# Tuning a nanobody against a YHS domain protein

The target is a YHS domain-containing protein from Alphaproteobacteria.

Target sequence: MNMFKTVVSAAFVSVGLATSALAAGVEINASSTGLALQGYDPVAYFTEGAPTKGDWQITTTYDDATYRFASKEHKELFEADPQAYLPAYGGYCAFGAAMGFKFDGDPSYWRIVDDKLYLNLSQSIQQRWEGDIPGFITQADGNWTNIALEDPAALLGQ

The binder is a 125-residue nanobody, starting from: QVQLVESGGGLVQTGGSLRLSCAASGRTDDIIRVGWFRQAPGKEREFVSSIILLADLTFYANSVKGRFTISRDNAKNTVYLQMNSLKAEDTAVYYCAARVDPGRRGRDPSSYSYWGQGTQVTVSS

A model of the two together, with the target as the first chain:
């Protein structure tokens, strides 16, 4: 069913033009082709303790974003419980979210806190964030309720 | 808790250049965005340029795009405004301002909490 026809009669699936298109690239940090985490494996942070590139042939789609995995086992773990492995704030920079922005999280600047993956945009930002992790998480959590569905460009305040 | 001091203003001929500096002190780690604003006699304070320090993202008013460049020196807590190809219309008091809270309206002077005292720029023919 295409989006144009759902406007006419699909009140139940009243797709609202915003729902599916907004997840990837809005709530979830993804490339123009829908690739999340720059193709890094979200499960590997928990199992291997290191940023690990996924295989382009081992993928799943979640909320219209494509995730790659380094193994079929990691793919199966993710599919069984995506929330256990998804990064906070859609994979946007955690410090940026605390400041009210949605900047790309860099897969290399990561930390797991209370079983949740956080990314930051650079080494210097990671170091600043690590200076008060609980404070910045509290602030980002508060902001996220207002910015999760906002276009990253709109948050730049122009 | 944040203090801003502008410098670099002065008298310059049309087509000339000036570089303004905005030195920040105090709780500089709290600064999210630095903006340059200007106010000509009898006019409202207007947006010129801003930088989001977290990502070095820069923004410009249409009237200054291609002529003005905002930048920062990470080591000195200083933001610069390089002004080239100056016109008579650029004559104003220039202010730097800092914003320490999350939020929107980066072109709106009322969203900025800290202000410098201003530096006069006069462009003569």
């Amino acid at each position: 069913m295409n989006m144009f026809k759902t406007v006419v009669s699909a009140a139940f699936v009243s797709v609202g033009l915003a729902t599916s298109a907004l997840a990837a690239g809005v709530e979830i940090n993804a490339s123009s082709t829908g690739l999340a985490l720059q193709g890094y494996d979200p499960v590997a942070y928990f199992t291997e303790g290191a940023p690990t590139k996924g295989d382009w042939q081992i993928t799943t789609t979640y909320d219209d974003a494509t995730y790659r995995f380094a193994s079929k086992e990691h793919k199966e773990l993710f599919e069984a419980d995506p929330q256990a492995y998804l990064p906070a704030y859609g994979g946007y920079c955690a410090f940026g979210a605390a400041m009210g922005f949605k900047f790309d999280g860099d897969p290399s600047y990561w930390r797991i806190v209370d079983d949740k993956l956080y990314l930051n945009l650079s080494q210097s930002i990671q170091q600043r964030w690590e200076g008060d992790i609980p404070g910045f998480i509290t602030q980002a959590d508060g902001n996220w309720t207002n910015i999760a569905l906002e276009d990253p460009a709109a948050l730049l305040g122009q | 808790q944040v203090q801003l001091v502008e410098s670099g203003g002065g008298l310059v001929q049309t087509g000339g250049s000036l570089r303004l500096s905005c030195a920040a002190s105090g709780r500089t780690d709290d600064i999210i965005r630095v903006g340059w604003f200007r106010q000509a006699p009898g006019k409202e304070r207007e947006f010129v340029s801003s930088i989001i320090l977290l990502a070095d993202l820069t923004f410009y008013a249409n009237s200054v795009k291609g002529r003005f460049t905002i930048s920062r020196d990470n080591a000195k807590n200083t933001v610069y405004l390089q002004m080239n190809s100056l016109k008579a219309e650029d004559t104003a008091v220039y202010y730097c301002a800092a914003r320490v809270d999350p939020g929107r309206r980066g072109r709106d002077p009322s969203s900025y909490s800290y202000w410098g005292q201003g530096t006069q720029v006069t462009v003569s023919s």

The target's site combines a greasy patch (F95, M99, F101, F103, L121 and I125) with nearby R128 and the chain's tail, from E150 to Q158. Numbering is sequential along each chain, with no antibody scheme applied.

All structures and binding effects here, however plausible, were computed rather than measured. Each mutant was built on the best design so far, called the parent, and compared with it.

## 1. L54I, F59V and P102Q

In CDR2, L54 lay against the target's F95, F103, L121 and I125, and F59 against L156 and Q158. CDR3's P102 touched M99. With these mutations in place, predicted binding was weaker than the parent's. Q102 added target G100, but I54 lost L121 and V59 only grazed L156, so thinner packing may have contributed.

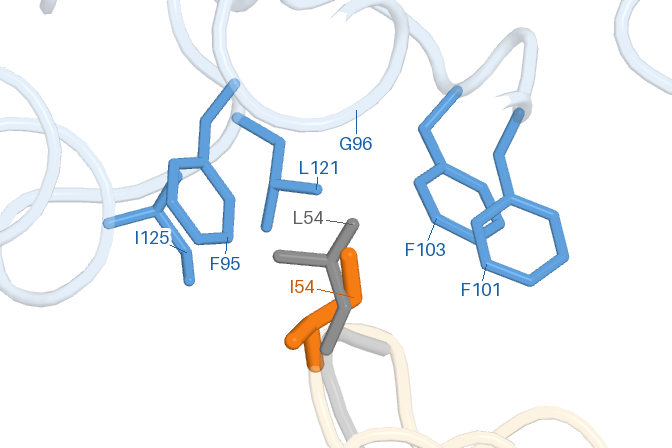
L54I near target F95, F103, L121 and I125, with the old side chain gray, the new one orange and target residues blue. In every panel, a dashed line is a polar contact in that particular model; the text counts only contacts that most of the models share.

## 2. D29N

CDR1's D29 made a backbone hydrogen bond with the target's R128. The computed change in binding was negligible, and the parent stayed. N29 only brushed R128, suggesting that neither the bond nor the negative charge mattered much.

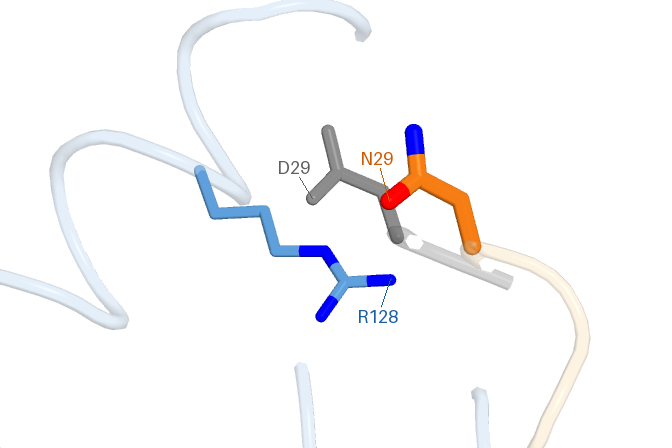
D29N beside target R128.

## 3. P102M, R104F and G106L

In CDR3, P102 touched target M99, R104 paired with E150 and hydrogen-bonded to A154's backbone, and G106 bonded backbone to backbone with G157. Predicted binding trailed the parent's by a wide margin. No reliable pose emerged; losing the salt bridge and reshaping the loop are both plausible causes.

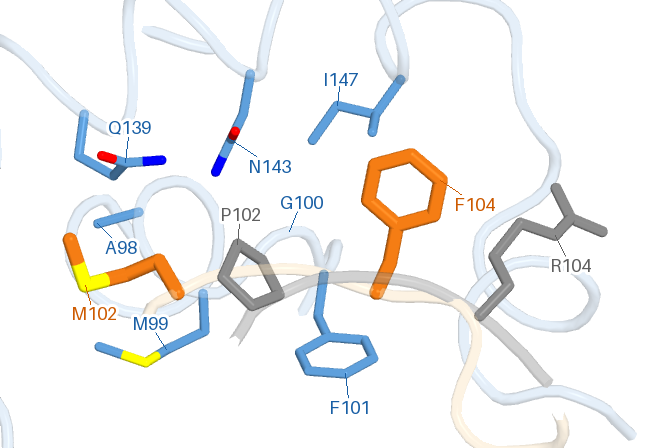
R104F and P102M near target M99, G100, F101 and N143.

## 4. I52V, P102V and G103N

CDR2's I52 nestled against the target's F101, F103 and L156. The binder's P102 touched M99, while its G103 had no lasting contact. The model made this mutant a far looser partner and could not place it confidently. Valine may underfill the space at 52, though the CDR3 mutations could also be responsible.

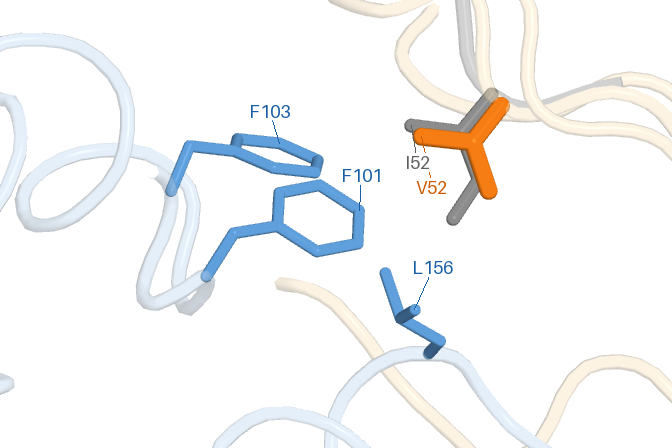
I52V among target F101, F103 and L156.

## 5. R33I, L57Y and R107Y

CDR1's R33 hydrogen-bonded to target Q158 and the backbone of L156. CDR2's L57 rested on F103 and L156, and CDR3's R107 skimmed G157 and Q158. Against the parent, this mutant was predicted to be weaker. The tyrosines kept similar contacts, but isoleucine could not replace R33's bonds. I52 also lost L156 and G106 lost G157, suggesting a loosened hold on the target's tail.

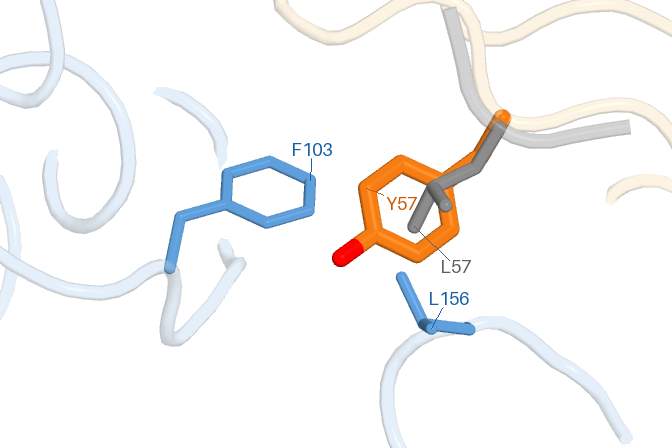
L57Y beside target F103 and L156.

## 6. R33T, S50R and I52T

R33 bonded to the target's tail, CDR2's S50 grazed Q158, and I52 sat against F101, F103 and L156. In the model, these mutations left the binder much worse at binding, with no dependable pose. Shortening R33, crowding position 50 and making 52 more polar could each have hurt.

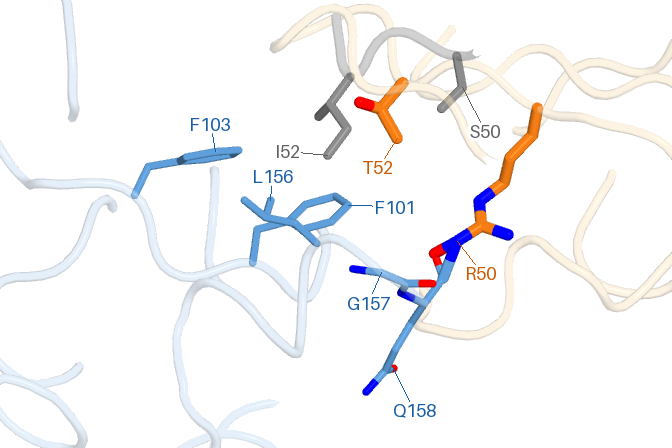
I52T and S50R near target F101, F103, L156 and Q158.

## 7. G103E and R105D

In CDR3, G103 had no persistent contact and R105 just reached target G157. With both made acidic, predicted binding was about the same, so the parent stayed. Their contacts were unchanged, though R33 lost its bond to Q158. These positions probably lie too far out for charge to matter much.

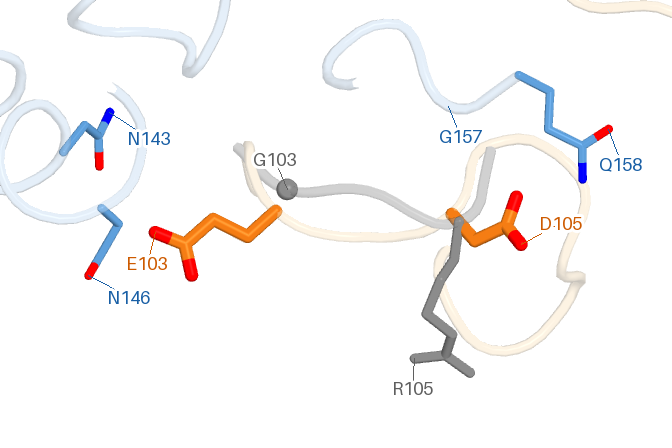
R105D and G103E with target N143, N146, G157 and Q158.

## 8. I52N, L54M and L57F

These CDR2 residues covered the greasy patch, all touching target F103. The computed change was a large drop in binding, and the complex had no trustworthy pose. Putting a polar asparagine against aromatic rings is a likely cost, although it was not tested alone.

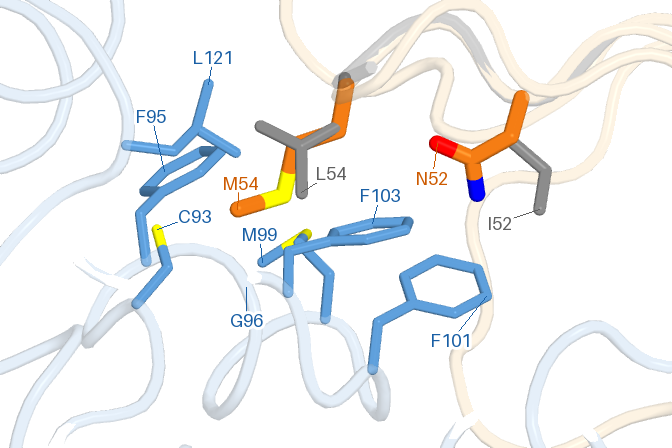
L54M and I52N laid onto the parent's pose, near target F95, M99, F101 and F103.

## 9. I52L

I52 touched the target's F101, F103 and L156. This mutant's predicted binding fell short of the parent's. Leucine kept the phenylalanines but lost L156, and R33 let go of Q158, although R104 picked up L155. Since leucine and isoleucine are the same size, branching seems to matter here.

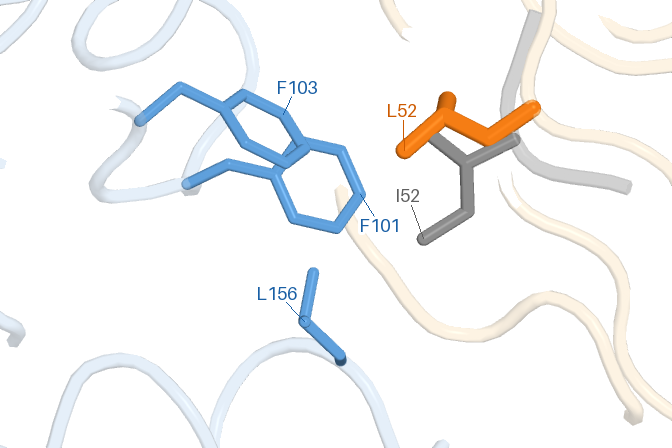
I52L among target F101, F103 and L156.

## 10. I52D and L54N

I52 and L54 together spanned the target's patch from F95 to L156. The target was expected to find this mutant a much looser partner, and no convincing pose formed. Burying a charge and an amide against nonpolar surface would likely cost them their water with little in return.

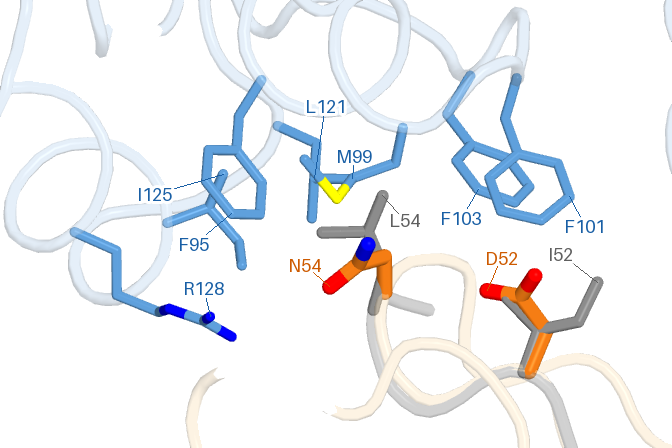
L54N and I52D laid onto the parent's pose, near target F95, F101, F103 and I125.

## 11. D29L, L57F and F59I

D29 had its backbone bond with target R128, L57 touched F103 and L156, and F59 touched L156 and Q158. Mutant and parent came out equivalent in the prediction, and the parent stayed. L29 and F57 preserved their contacts, while I59 barely reached the tail. Gains elsewhere, including R104 packing against E150 and L155, may have offset the losses.

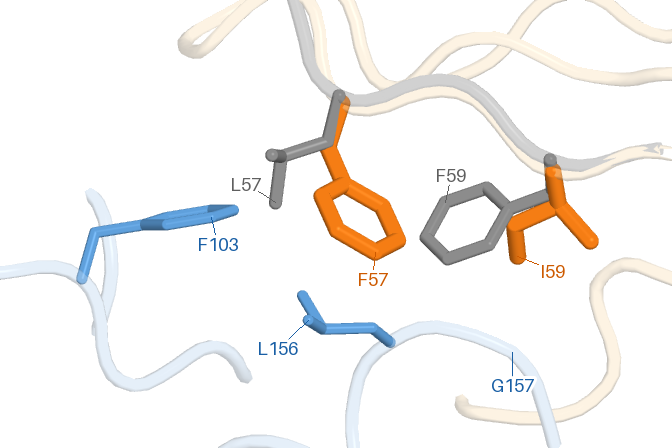
L57F and F59I near target F103, L156 and G157, with the parent laid onto the new pose.

## 12. R33Y, L54I and L57W

R33 held the target's tail, L54 touched F95, F103, L121 and I125, and L57 touched F103 and L156. In the model, the mutations left the binder worse at binding. The pose shifted: W57 reached G96, F103 and L121, I54 was left with F95 and R128, and Y33 made only glancing contact. Tryptophan's bulk and the loss of R33's bonds may have displaced the binder.

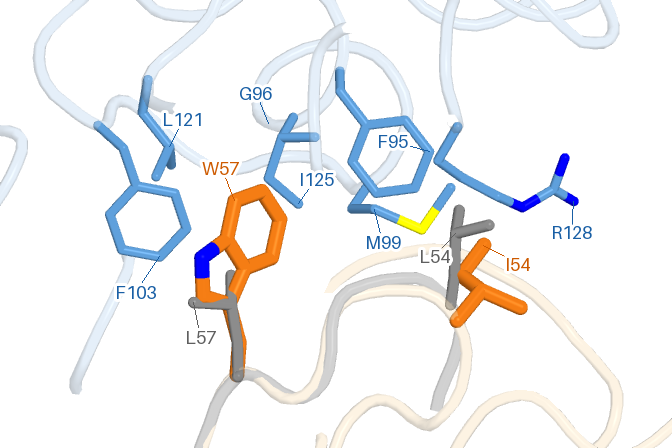
L54I and L57W near target F95, F103, L121 and R128, with the parent laid onto the new pose.

## 13. D29N, A55G and R107T

D29 bonded with target R128, CDR2's A55 touched F103, and R107 brushed G157 and Q158. With these mutations, modelled binding was weaker. N29 and T107 kept the old contacts, but G55 lost F103. Since D29N alone was neutral, the missing methyl group at 55 is a reasonable suspect.

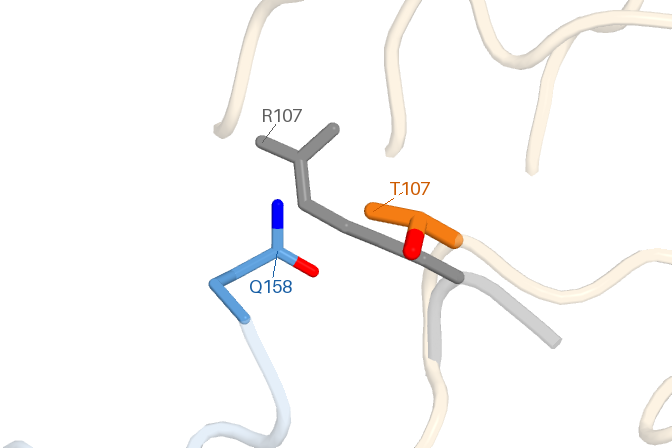
R107T beside target Q158.

## 14. D29N, D30Y and A55I

D29 bonded with target R128, neighbouring D30 barely reached it, and A55 touched F103. The computed change was an increase in binding, and this mutant became the parent. Y30 hydrogen-bonded to D132 and lay against F136 and Q139, I55 kept F103, and N29 made only light contacts. The tyrosine's new foothold or the larger side chain at 55 probably outweighed some lost contacts with the tail, and the approach of framework R72 to the like-charged target R128.

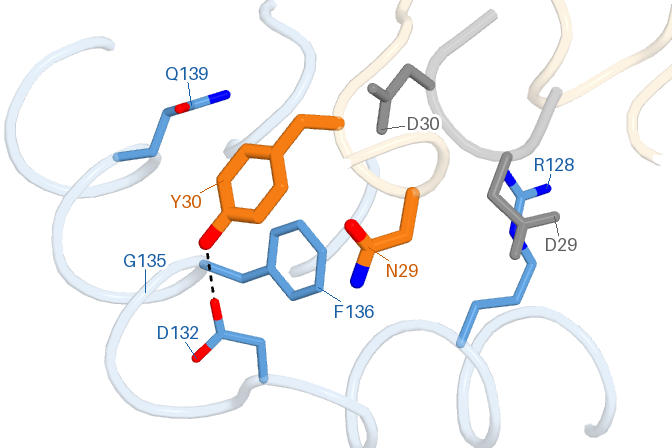
D30Y and D29N near target R128, D132, F136 and Q139.

## 15. L54I

In the new parent, L54 touched the target's F95, M99, F103 and I125. The mutant's predicted binding surpassed the parent's, and it was carried forward. I54 gave up M99 but added F101 and L121, apparently fitting the patch better. Mutants 1 and 12 also carried L54I, so either their other mutations masked the benefit or it depended on this parent.

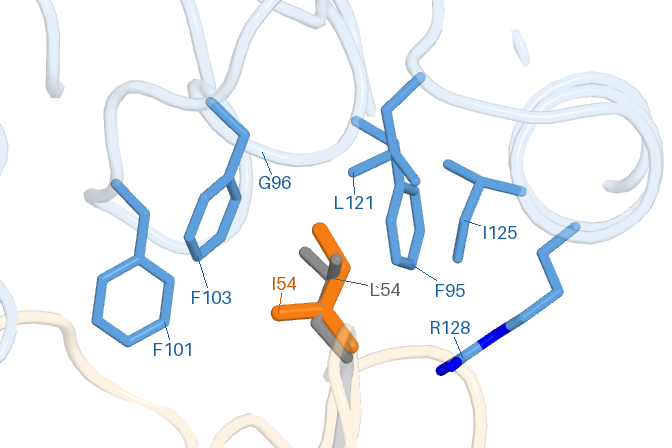
L54I among target F95, F101, F103, L121 and I125.

## 16. I31M and R99T

CDR1's I31 grazed target M99 and R128, while CDR3's R99 had no regular contact. The model found this mutant a tighter partner, making it the next parent. M31 hardly touched the target and T99 stayed clear, so their own contacts do not explain the gain. The effect may be indirect: R33 and I52 regained L156 and P102 reached G100, though hydrogen bonds to Q158 and A154 were lost.

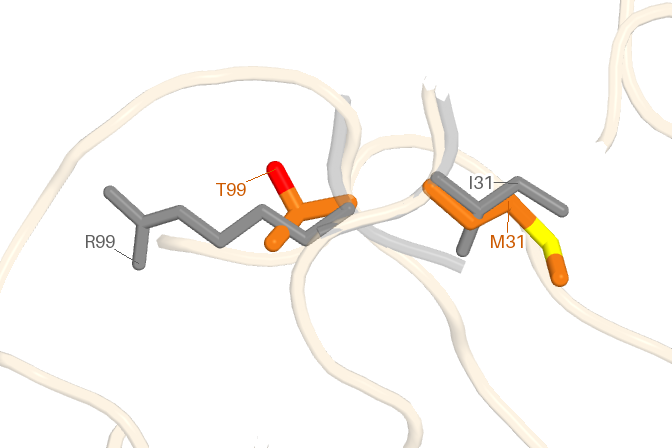
I31M and R99T, with no target residue close enough to draw.

## 17. L57R, F59G and R107L

L57 now rested on target L156, and F59 and R107 on Q158, with R107 also hydrogen-bonding to it. Compared with the parent, predicted binding was weaker. R57 and L107 barely met the tail, G59 lost it, and R104's salt bridge to E150 disappeared. Stripping several supports from the tail likely explains the decline.

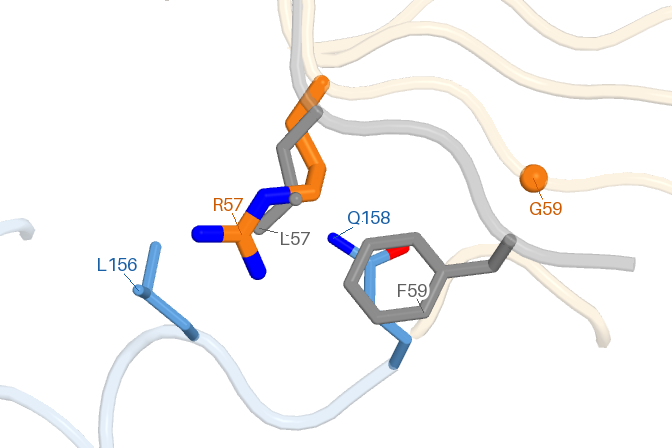
L57R and F59G near target L156 and Q158.

## 18. Y30S and R104Y

Y30 engaged the target's D132, F136 and Q139, while R104 paired with E150 and leaned on L155. In the model, this mutant was far worse at binding. S30 had no stable contact and Y104 only skimmed G157. Both footholds went together, so their shares of the loss cannot be separated.

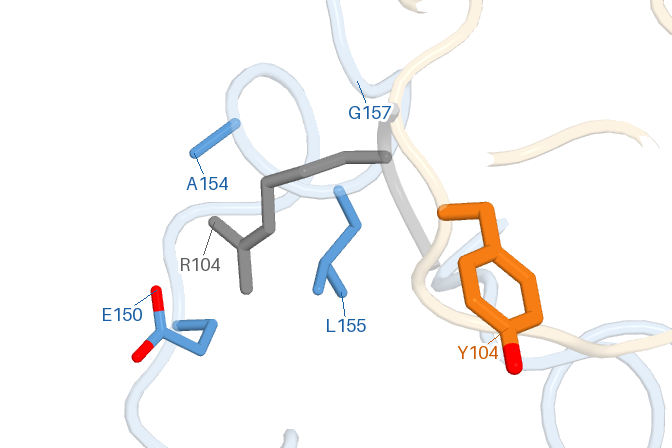
R104Y with target E150, A154, L155 and G157.

## What this target wants

The best design was mutant 16, carrying D29N, D30Y, I31M, L54I, A55I and R99T. It had a confidently modelled interface and far better predicted binding than the start.

Final sequence: QVQLVESGGGLVQTGGSLRLSCAASGRTNYMIRVGWFRQAPGKEREFVSSIILIIDLTFYANSVKGRFTISRDNAKNTVYLQMNSLKAEDTAVYYCAATVDPGRRGRDPSSYSYWGQGTQVTVSS

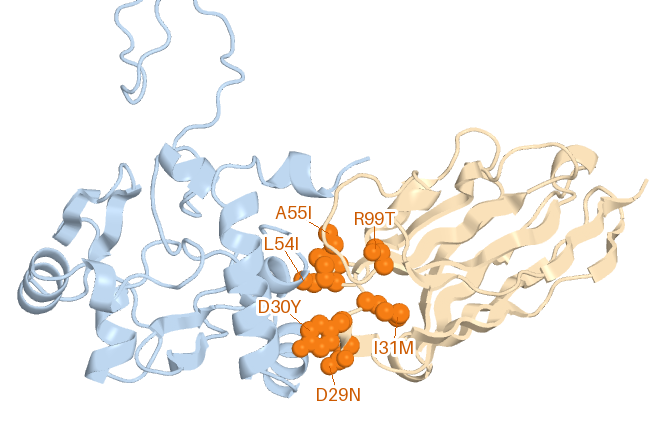
The final complex, with the target pale blue, the binder pale orange and side chains differing from the start as orange spheres.

The predictions favor branched, nonpolar CDR2 side chains on the target's greasy patch: I52 against F101 and L156, I54 across F95, F101, F103, L121 and I125, and I55 on F103. Every mutant that replaced I52 fared worse, even with leucine.

Around that core, they favor a tyrosine at binder position 30, offering a hydrogen bond to target D132 and a ring for F136. Along the target's tail, they favor R33 bonding to L156's backbone, R104 pairing with E150, R107 bonding to Q158, and nonpolar side chains at 57 and 59. Binder positions 29, 103 and 105 appeared more tolerant.

The changes to avoid, judging mostly from combined mutations, are polar residues at 52 or 54, glycine at 55 or 59, tryptophan or arginine at 57, and the removal of Y30, R33 or R104.